# Side-chain changes in a minibinder against ZnuA

This site on ZnuA, the high-affinity zinc uptake protein of Gammaproteobacteria, posed a mixed chemical problem. It consisted mostly of loops, where aromatic and aliphatic side chains lay among exposed backbone groups. A helical binder had to cover the greasy surfaces without burying polar atoms that lacked a partner.

Target sequence: MAEQSDKIKAQLAPFKEKGFFVFHDAYGYFNDAYGLKQMGYFTINPLVAPGAKTLAHIKEEIAEHRVNCLFAEPQFTPKVIESLAKGTAVNVGRLDPIGDGVELGANSYANFLQATADSYAQCLSK

Starting minibinder, 83 residues: HNLTFEEIKIIRYFENEIRRAEQAIIEITKMIKKVKKAKKKTKSKKLKAELNEREDILKQNLQYSKYQRFIHERQLELFLASL

This is the structural model for those sequences.
């Protein structure tokens, strides 16, 4: 746990000033522990498009060059996320809040944390 | 095995998120019941159409809240399996 945490901190250190939005707010503990700059989230309901105020805010942050990534989830890439990223330098990434590929066992949380870190790094490094 | 302070914080975080979702499920279910009652009492086609739209939105929010509960129950399960 502690040794892995130090490795994740080192892996994510280059990205601590990079801004991003997640699809819904399921990553707060991770982001606080590893110093990531989550700027907000798209929606509380993945079946309903984000409200106009939320989209305007995200669009403004993108226009100000404060957003490096917009994170969808593995089975859902809402058209609104693709539309916001189109024609910008913003990358679209994916975060899996349930660790669908992670087996239960003594290493399950460590593997979930590492998969989450890898997903963040994959988008934020672009 | 005694839980460390950090392990307790992680468990408490997930338990709080689950509790929030469960509270939302309860409140949204109550709202759906009220909308269904209002639909039965109205004669106005316009008001009934508005109530149908509200009910659809509430049902979507209910599914989202159930998904939030599932997500955080899963993350807690992953953590507890590692203890």
């Amino acid at each position: 746990m502690a040794e892995q945490s130090d490795k994740i901190k080192a892996q994510l250190a280059p990205f601590k000033e990079k801004g991003f939005f997640v699809f819904h707010d399921a990553y707060g503990y991770f982001n606080d522990a590893y110093g990531l700059k989550q700027m907000g989230y798209f929606t509380i309901n993945p079946l309903v498009a984000p409200g106009a105020k939320t989209l305007a805010h995200i669009k403004e942050e993108i226009a100000e060059h404060r957003v490096n990534c917009l994170f969808a989830e593995p089975q859902f890439t809402p058209k609104v996320i693709e539309s916001l990223a189109k024609g910008t330098a913003v990358n679209v990434g994916r975060l899996d809040p349930i660790g669908d590929g992670v087996e239960l066992g003594a290493n399950s949380y460590a593997n979930f944390l590492q998969a989450t870190a890898d997903s963040y790094a994959q988008c934020l490094s672009k | 095995h005694n839980l460390t302070f950090e392990e307790i914080k992680i468990i408490r975080y997930f338990e709080n998120e689950i509790r929030r979702a469960e509270q939302a499920i309860i409140e949204i279910t109550k709202m759906i019941k009220k909308v269904k009652k209002a639909k039965k009492k109205t004669k106005s086609k316009k008001l009934k159409a508005e109530l149908n739209e509200r009910e659809d939105i509430l049902k979507q929010n209910l599914q989202y809240s159930k998904y939030q509960r599932f997500i955080h129950e899963r993350q807690l399960e992953l953590f507890l399996a590692s203890l």

All structures and outcomes here were computed rather than measured, with the effect of each change inferred from the predicted interface.

At the start, the binder's first helix lay against target Y29 and Y109, while its second helix ran along the loops and supplied most of the contacts. Each mutant was built from and compared with the parent sequence, meaning the best design up to that point.

## I10V+F79Y

Carrying I10V+F79Y, the binder formed a predicted interaction that roughly matched that of the parent sequence. The shorter valine on the first helix still reached target Y29. On the second, tyrosine kept the phenylalanine's contact with target Y109 but not with M1. The main packing apparently tolerated these conservative changes, and neither was kept.

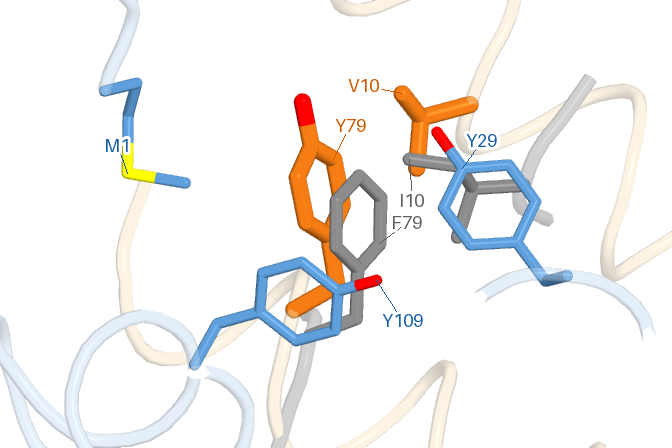
F79Y and I10V with target M1, Y29 and Y109, showing old side chains in gray, new ones in orange and target residues in blue. Dashes in these pictures mark polar contacts in a single prediction; only those that persist from model to model count as bonds in the text.

## Y64K+L78M

The Y64K+L78M mutant showed essentially unchanged binding in the prediction. Binder Y64 had rested on target I44, whereas lysine only grazed that loop. Methionine preserved the leucine's contacts with target V102, S108 and F112, adding Y109 and a backbone hydrogen bond to S108. Either both changes mattered little or they offset each other. The parent sequence stayed.

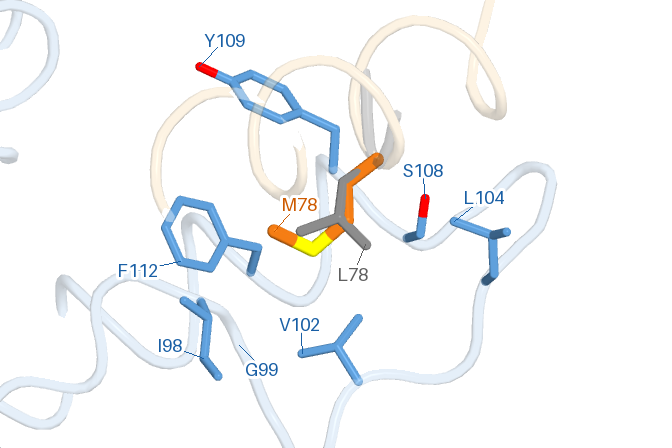
L78M among target V102, S108, Y109 and F112.

## I10L+Q63Y

Between I10L+Q63Y and the parent sequence, the predicted binding advantage went to the mutant. Leucine retained target Y29 and also reached Y109. Binder Q63 had hardly met target L47, but tyrosine lay across N45, P46 and L47, a plausible fit because aromatic rings sit well against proline. Either gain could have been responsible, and both changes were carried forward.

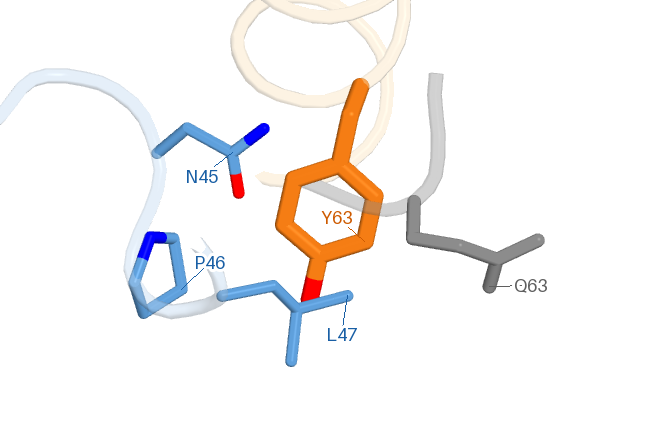
Q63Y beside target N45, P46 and L47.

## Q75N+E77R

Following Q75N+E77R, the binder was expected to bind far less tightly. Binder Q75 had hydrogen-bonded to the target backbone at P97 and touched F112, while binder E77 lay against target L104. The mutant could not be placed reliably, so its contacts were unknown. The shorter amide may have fallen short of the backbone, or the charge reversal may have interfered. Both were discarded.

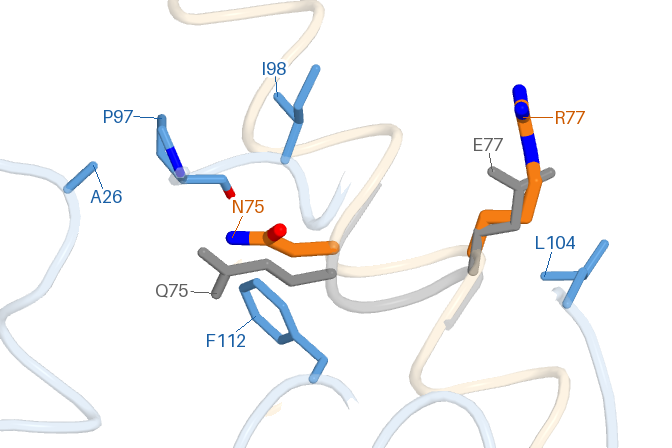
Q75N and E77R with target A26, P97, L104 and F112.

## N61M+L78N

With N61M+L78N, the modelled interaction was far weaker than that of the parent sequence, and the pair was dropped. No dependable bound arrangement emerged. Binder N61 had only brushed target I44, but L78 had nestled against target V102, S108 and F112. A polar amide in that largely hydrophobic patch seemed the likelier cause, since nonpolar methionine had been tolerated there.

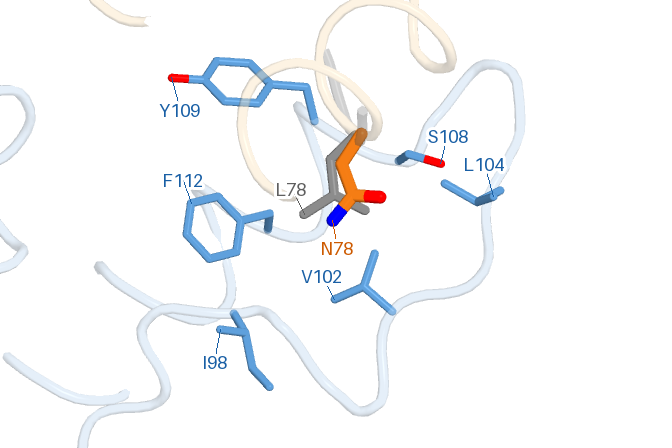
L78N laid onto the earlier design's pose, with target V102, S108 and F112.

## Q60T+Y67E

The Q60T+Y67E mutant showed greatly improved predicted binding. Binder Q60 had touched target V48, and the compact threonine instead met T43 and I44. Glutamate at binder position 67 contacted target H24, as tyrosine had. Nearby, binder Y64 moved from target I44 to Y41 and T43, and binder I71 gained target H24. This suggested a better seating of the helix, attributable to neither change alone. Both entered the parent sequence.

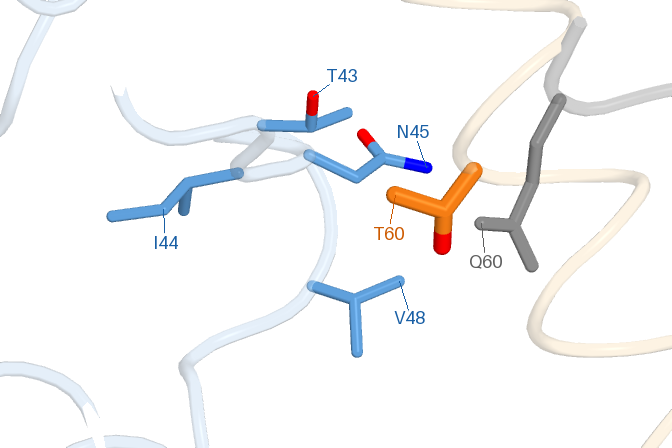
Q60T with target T43, I44, N45 and V48.

## Q75E+E77Q

Against Q75E+E77Q, the parent sequence held a large advantage in predicted binding and was retained. Glutamate at binder position 75 still touched target F112 but lost the hydrogen bonds to the backbone of A26 and P97. Binder position 77 kept target L104. The likely problem was that a carboxylate, unlike an amide, cannot donate hydrogen bonds to backbone carbonyls.

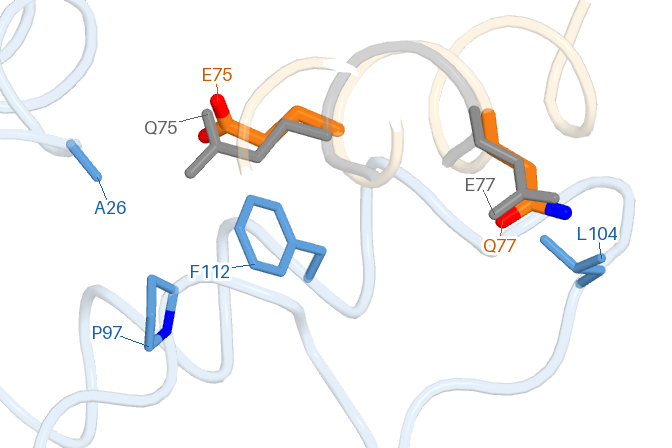
Q75E and E77Q with target A26, P97, L104 and F112.

## S65N+H72F

After S65N+H72F, the binder was predicted to hold the target more tightly. Binder position 65 made no consistent contact as either residue. Histidine at 72 had only skimmed target D25 and A26, whereas phenylalanine settled onto A26, and binder Q68 gained target H24. A nonpolar ring against alanine was a reasonable explanation, though it was not tested alone. Both changes were adopted.

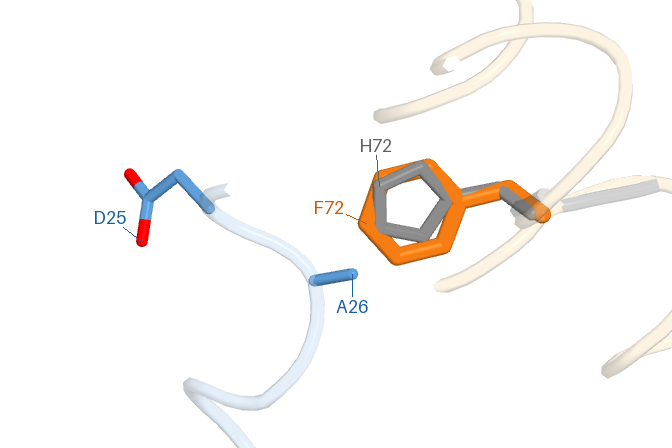
H72F beside target D25 and A26.

## Y64R+R74H

Carrying Y64R+R74H, the binder made a weaker predicted interaction than the parent sequence. Binder Y64 had contacted target H24, Y41 and T43 and bonded to the D25 backbone, but arginine kept only T43. Binder R74 had hydrogen-bonded to the target backbone at I98, G99 and V102, of which the shorter histidine reached only I98. The salt bridge from binder E53 to target K53 also disappeared. Neither change was kept.

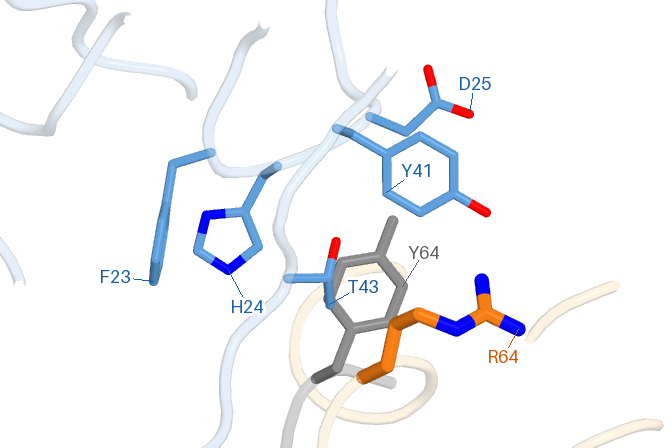
Y64R with target H24, D25, Y41 and T43.

## F72S+R74M

The F72S+R74M mutant showed sharply reduced binding in the prediction and was set aside. Serine gave up the ring's contact with target A26. Methionine still lay against target I98 but, having no side-chain donor, made none of the arginine's bonds to the loop backbone. Both losses probably contributed, and a new hydrogen bond from binder Y13 to the target Y29 backbone did not compensate.

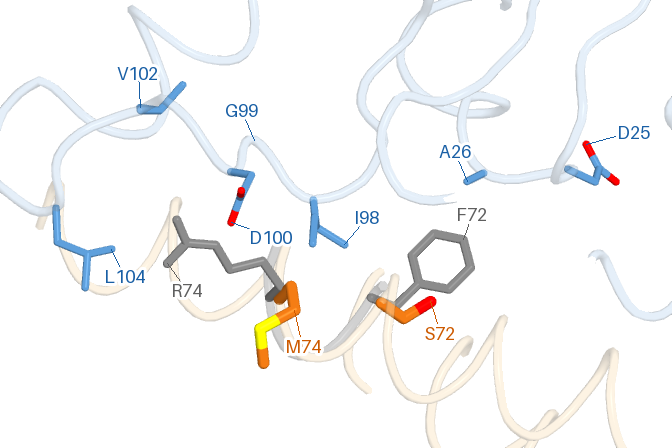
R74M and F72S with target A26, I98, G99 and V102.

## I71W+R74G

Predicted binding strongly favored the parent sequence over I71W+R74G, which was rejected. Binder I71 had fitted against target H24, P97 and I98, near the loop held by binder R74. The mutant's placement was too uncertain to read contacts from. Tryptophan may have crowded the site, while glycine removed the arginine's donors and could have destabilized the helix.

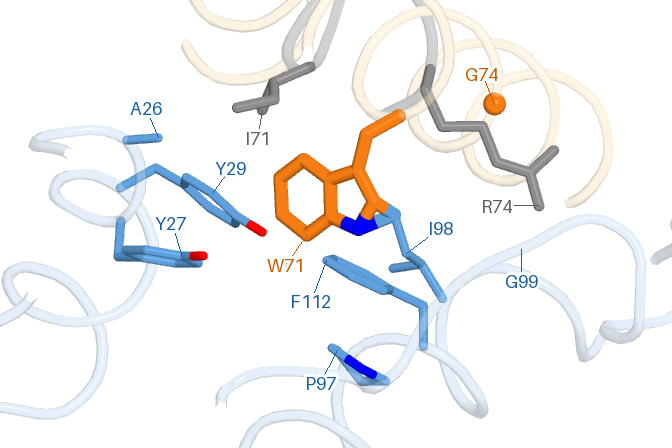
I71W and R74G with target A26, P97, I98 and G99.

## Y64L+R74Y

Following Y64L+R74Y, the binder was expected to bind much less tightly, so neither change was retained. Leucine kept only target T43 from the former tyrosine's contacts. The new tyrosine at binder position 74 covered target I98 without bonding to the backbone, and binder T60 left target T43 and I44. As with methionine, packing at 74 seemed a poor substitute for arginine's hydrogen bonds.

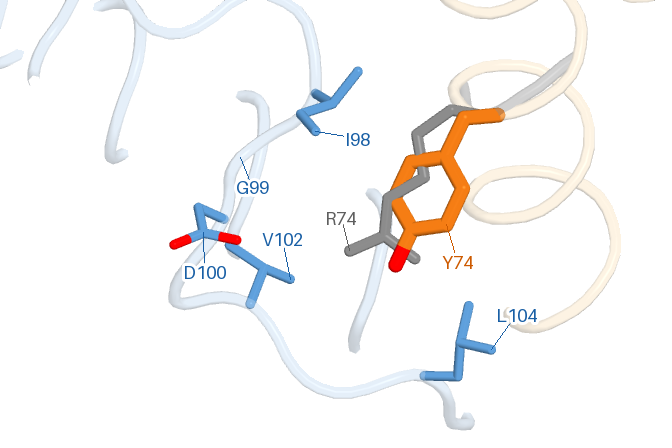
R74Y beside target I98, G99, D100 and V102.

## Q75M+A81K

With Q75M+A81K, the computed interaction was far weaker than that of the parent sequence. Methionine touched target A26, Y29 and F112 but lost the glutamine's hydrogen bonds. Binder A81 had sat close against target L104 and G105, which lysine barely engaged. Unpartnered backbone groups or a long charged chain in a snug space could have explained the drop. The pair was discarded.

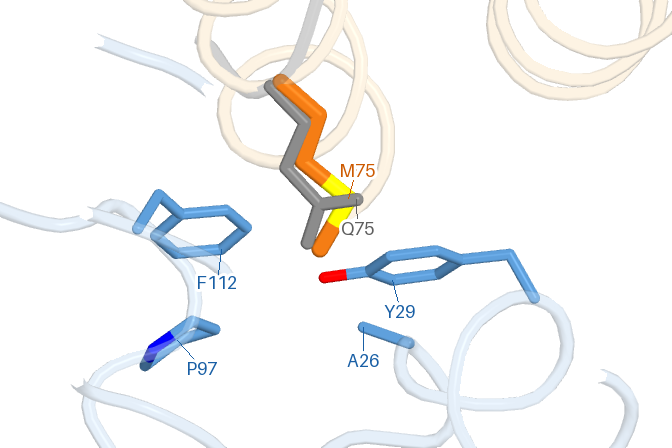
Q75M with target A26, Y29, P97 and F112.

## L78F+F79H

The L78F+F79H mutant showed reduced predicted binding and was not kept. Phenylalanine retained the leucine's partners and spread onto target I98, G99, L104 and Y109, yet binder R74 lost its bonds to target G99 and V102. The extra bulk may have disturbed that neighboring network. Histidine at binder position 79 still met target Y109, though its greater polarity could also have mattered.

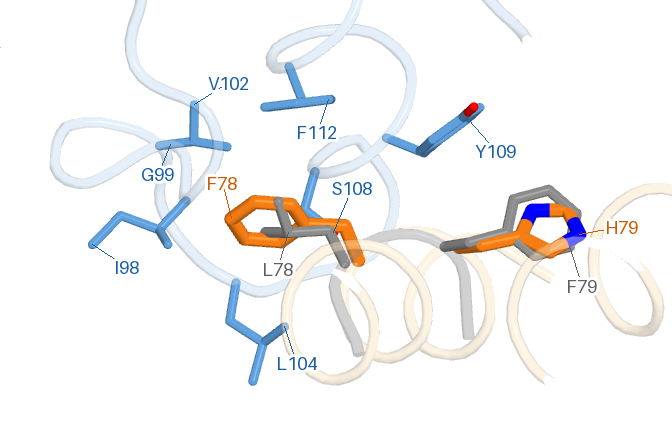
L78F and F79H with target G99, V102, Y109 and F112.

## Y64W+I71L

Compared with Y64W+I71L, the parent sequence had the predicted binding advantage and stayed. Tryptophan lay on target I44, abandoning the tyrosine's contacts with H24, D25, Y41 and T43. Leucine preserved the isoleucine's contacts with target H24, P97 and I98. This pointed tentatively to the larger ring fitting poorly where tyrosine had been.

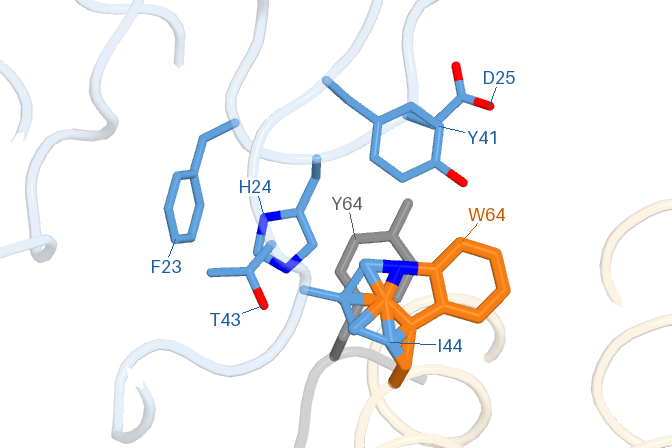
Y64W with target H24, D25, Y41, T43 and I44.

## E6K+Q68K

After E6K+Q68K, the binder was predicted to bind less tightly. Binder E6 had only grazed target Y29, and its replacement found no stable partner. Binder Q68 had rested on target H24 and hydrogen-bonded to the D25 backbone, whereas lysine scarcely touched D25. A positive charge near that aspartate apparently did not replace the amide's fit. Both changes were dropped.

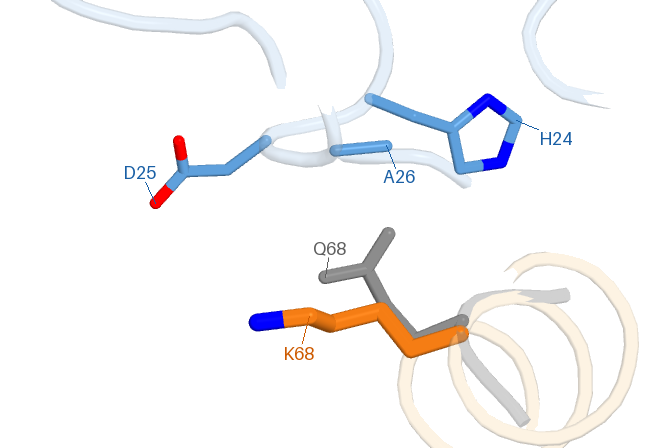
Q68K beside target H24, D25 and A26.

## Y63W+Q68R

Carrying Y63W+Q68R, the binder formed a weaker modelled interaction than the parent sequence, which was retained. Tryptophan met target F23 in place of N45 and P46. Arginine kept a hydrogen bond to the target D25 backbone but lost the packing against H24. Each larger side chain gave up an existing contact, so either might have been responsible.

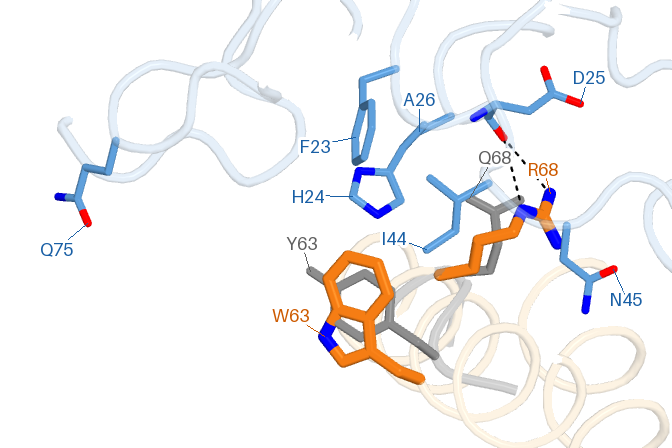
Y63W and Q68R with target F23, H24, D25 and N45.

## F14W+Q68N

The F14W+Q68N mutant showed greatly reduced predicted binding and was rejected. Tryptophan on the first helix still contacted target Y109, but binder L10 no longer did. Asparagine, a methylene shorter than glutamine, barely reached target H24 and D25 and lost the backbone bond. Crowding at the first site and insufficient reach at the second were both plausible causes.

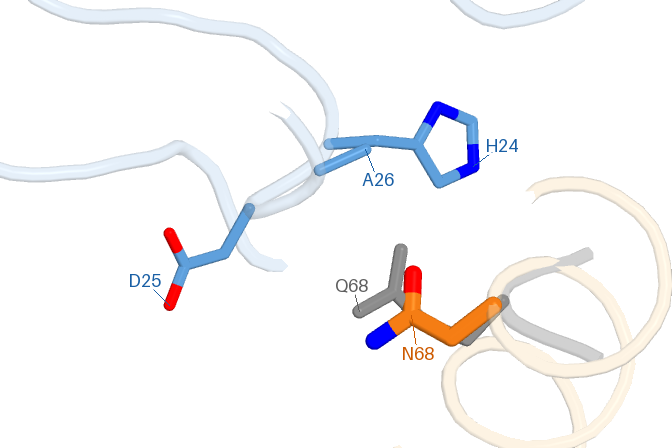
Q68N beside target H24, D25 and A26.

## The resulting design and what the target favored

The best design was the S65N+H72F mutant, which carried I10L+Q60T+Q63Y+S65N+Y67E+H72F relative to the start. Its interface was modelled with confidence, and its predicted binding was far better than that of the starting design.

Final sequence: HNLTFEEIKLIRYFENEIRRAEQAIIEITKMIKKVKKAKKKTKSKKLKAELNEREDILKTNLYYNKEQRFIFERQLELFLASL

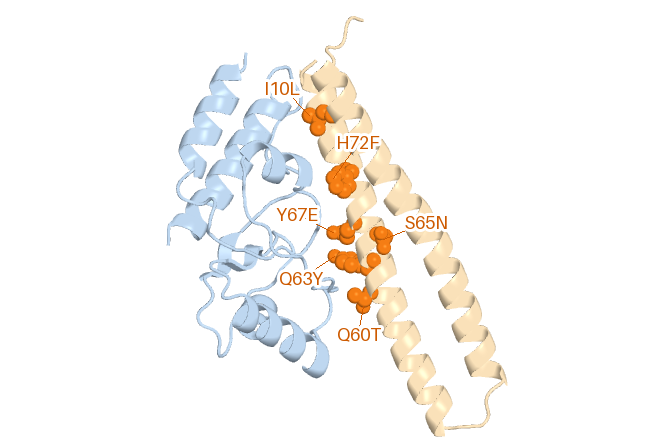
The whole final complex, with the target in pale blue, the binder in pale orange and side chains that differ from the start as orange spheres.

The predictions favored a second helix that offered hydrogen bonds to the target's loop backbone: binder R74 to target I98, G99 and V102, binder Q75 to target A26 and P97, and binder Q68 to target D25. Every mutant that replaced one of these fared worse, although each also carried another change. Binder S82 bonded similarly to target G105, A106, S108 and Y109 but was never varied.

Around these bonds, the predictions favored closely sized packing. Binder Y63 covered target N45 and P46, binder Y64 met target H24, Y41 and T43, and binder F72 covered target A26. Binder T60 and E67 were favored as a pair. Medium aliphatic side chains suited binder positions 71 and 78, alanine suited 81, and binder L10, Y13, F14 and F79 gave target Y29 and Y109 a hydrophobic surface.

The predictions argued against shortening or removing the hydrogen-bond donors, putting charge at binder position 68 or 75, and placing a polar residue at 78. They also discouraged extra bulk where a side chain already fitted, since every tryptophan mutant fared worse and broader packing did not make up for lost bonds to the target backbone.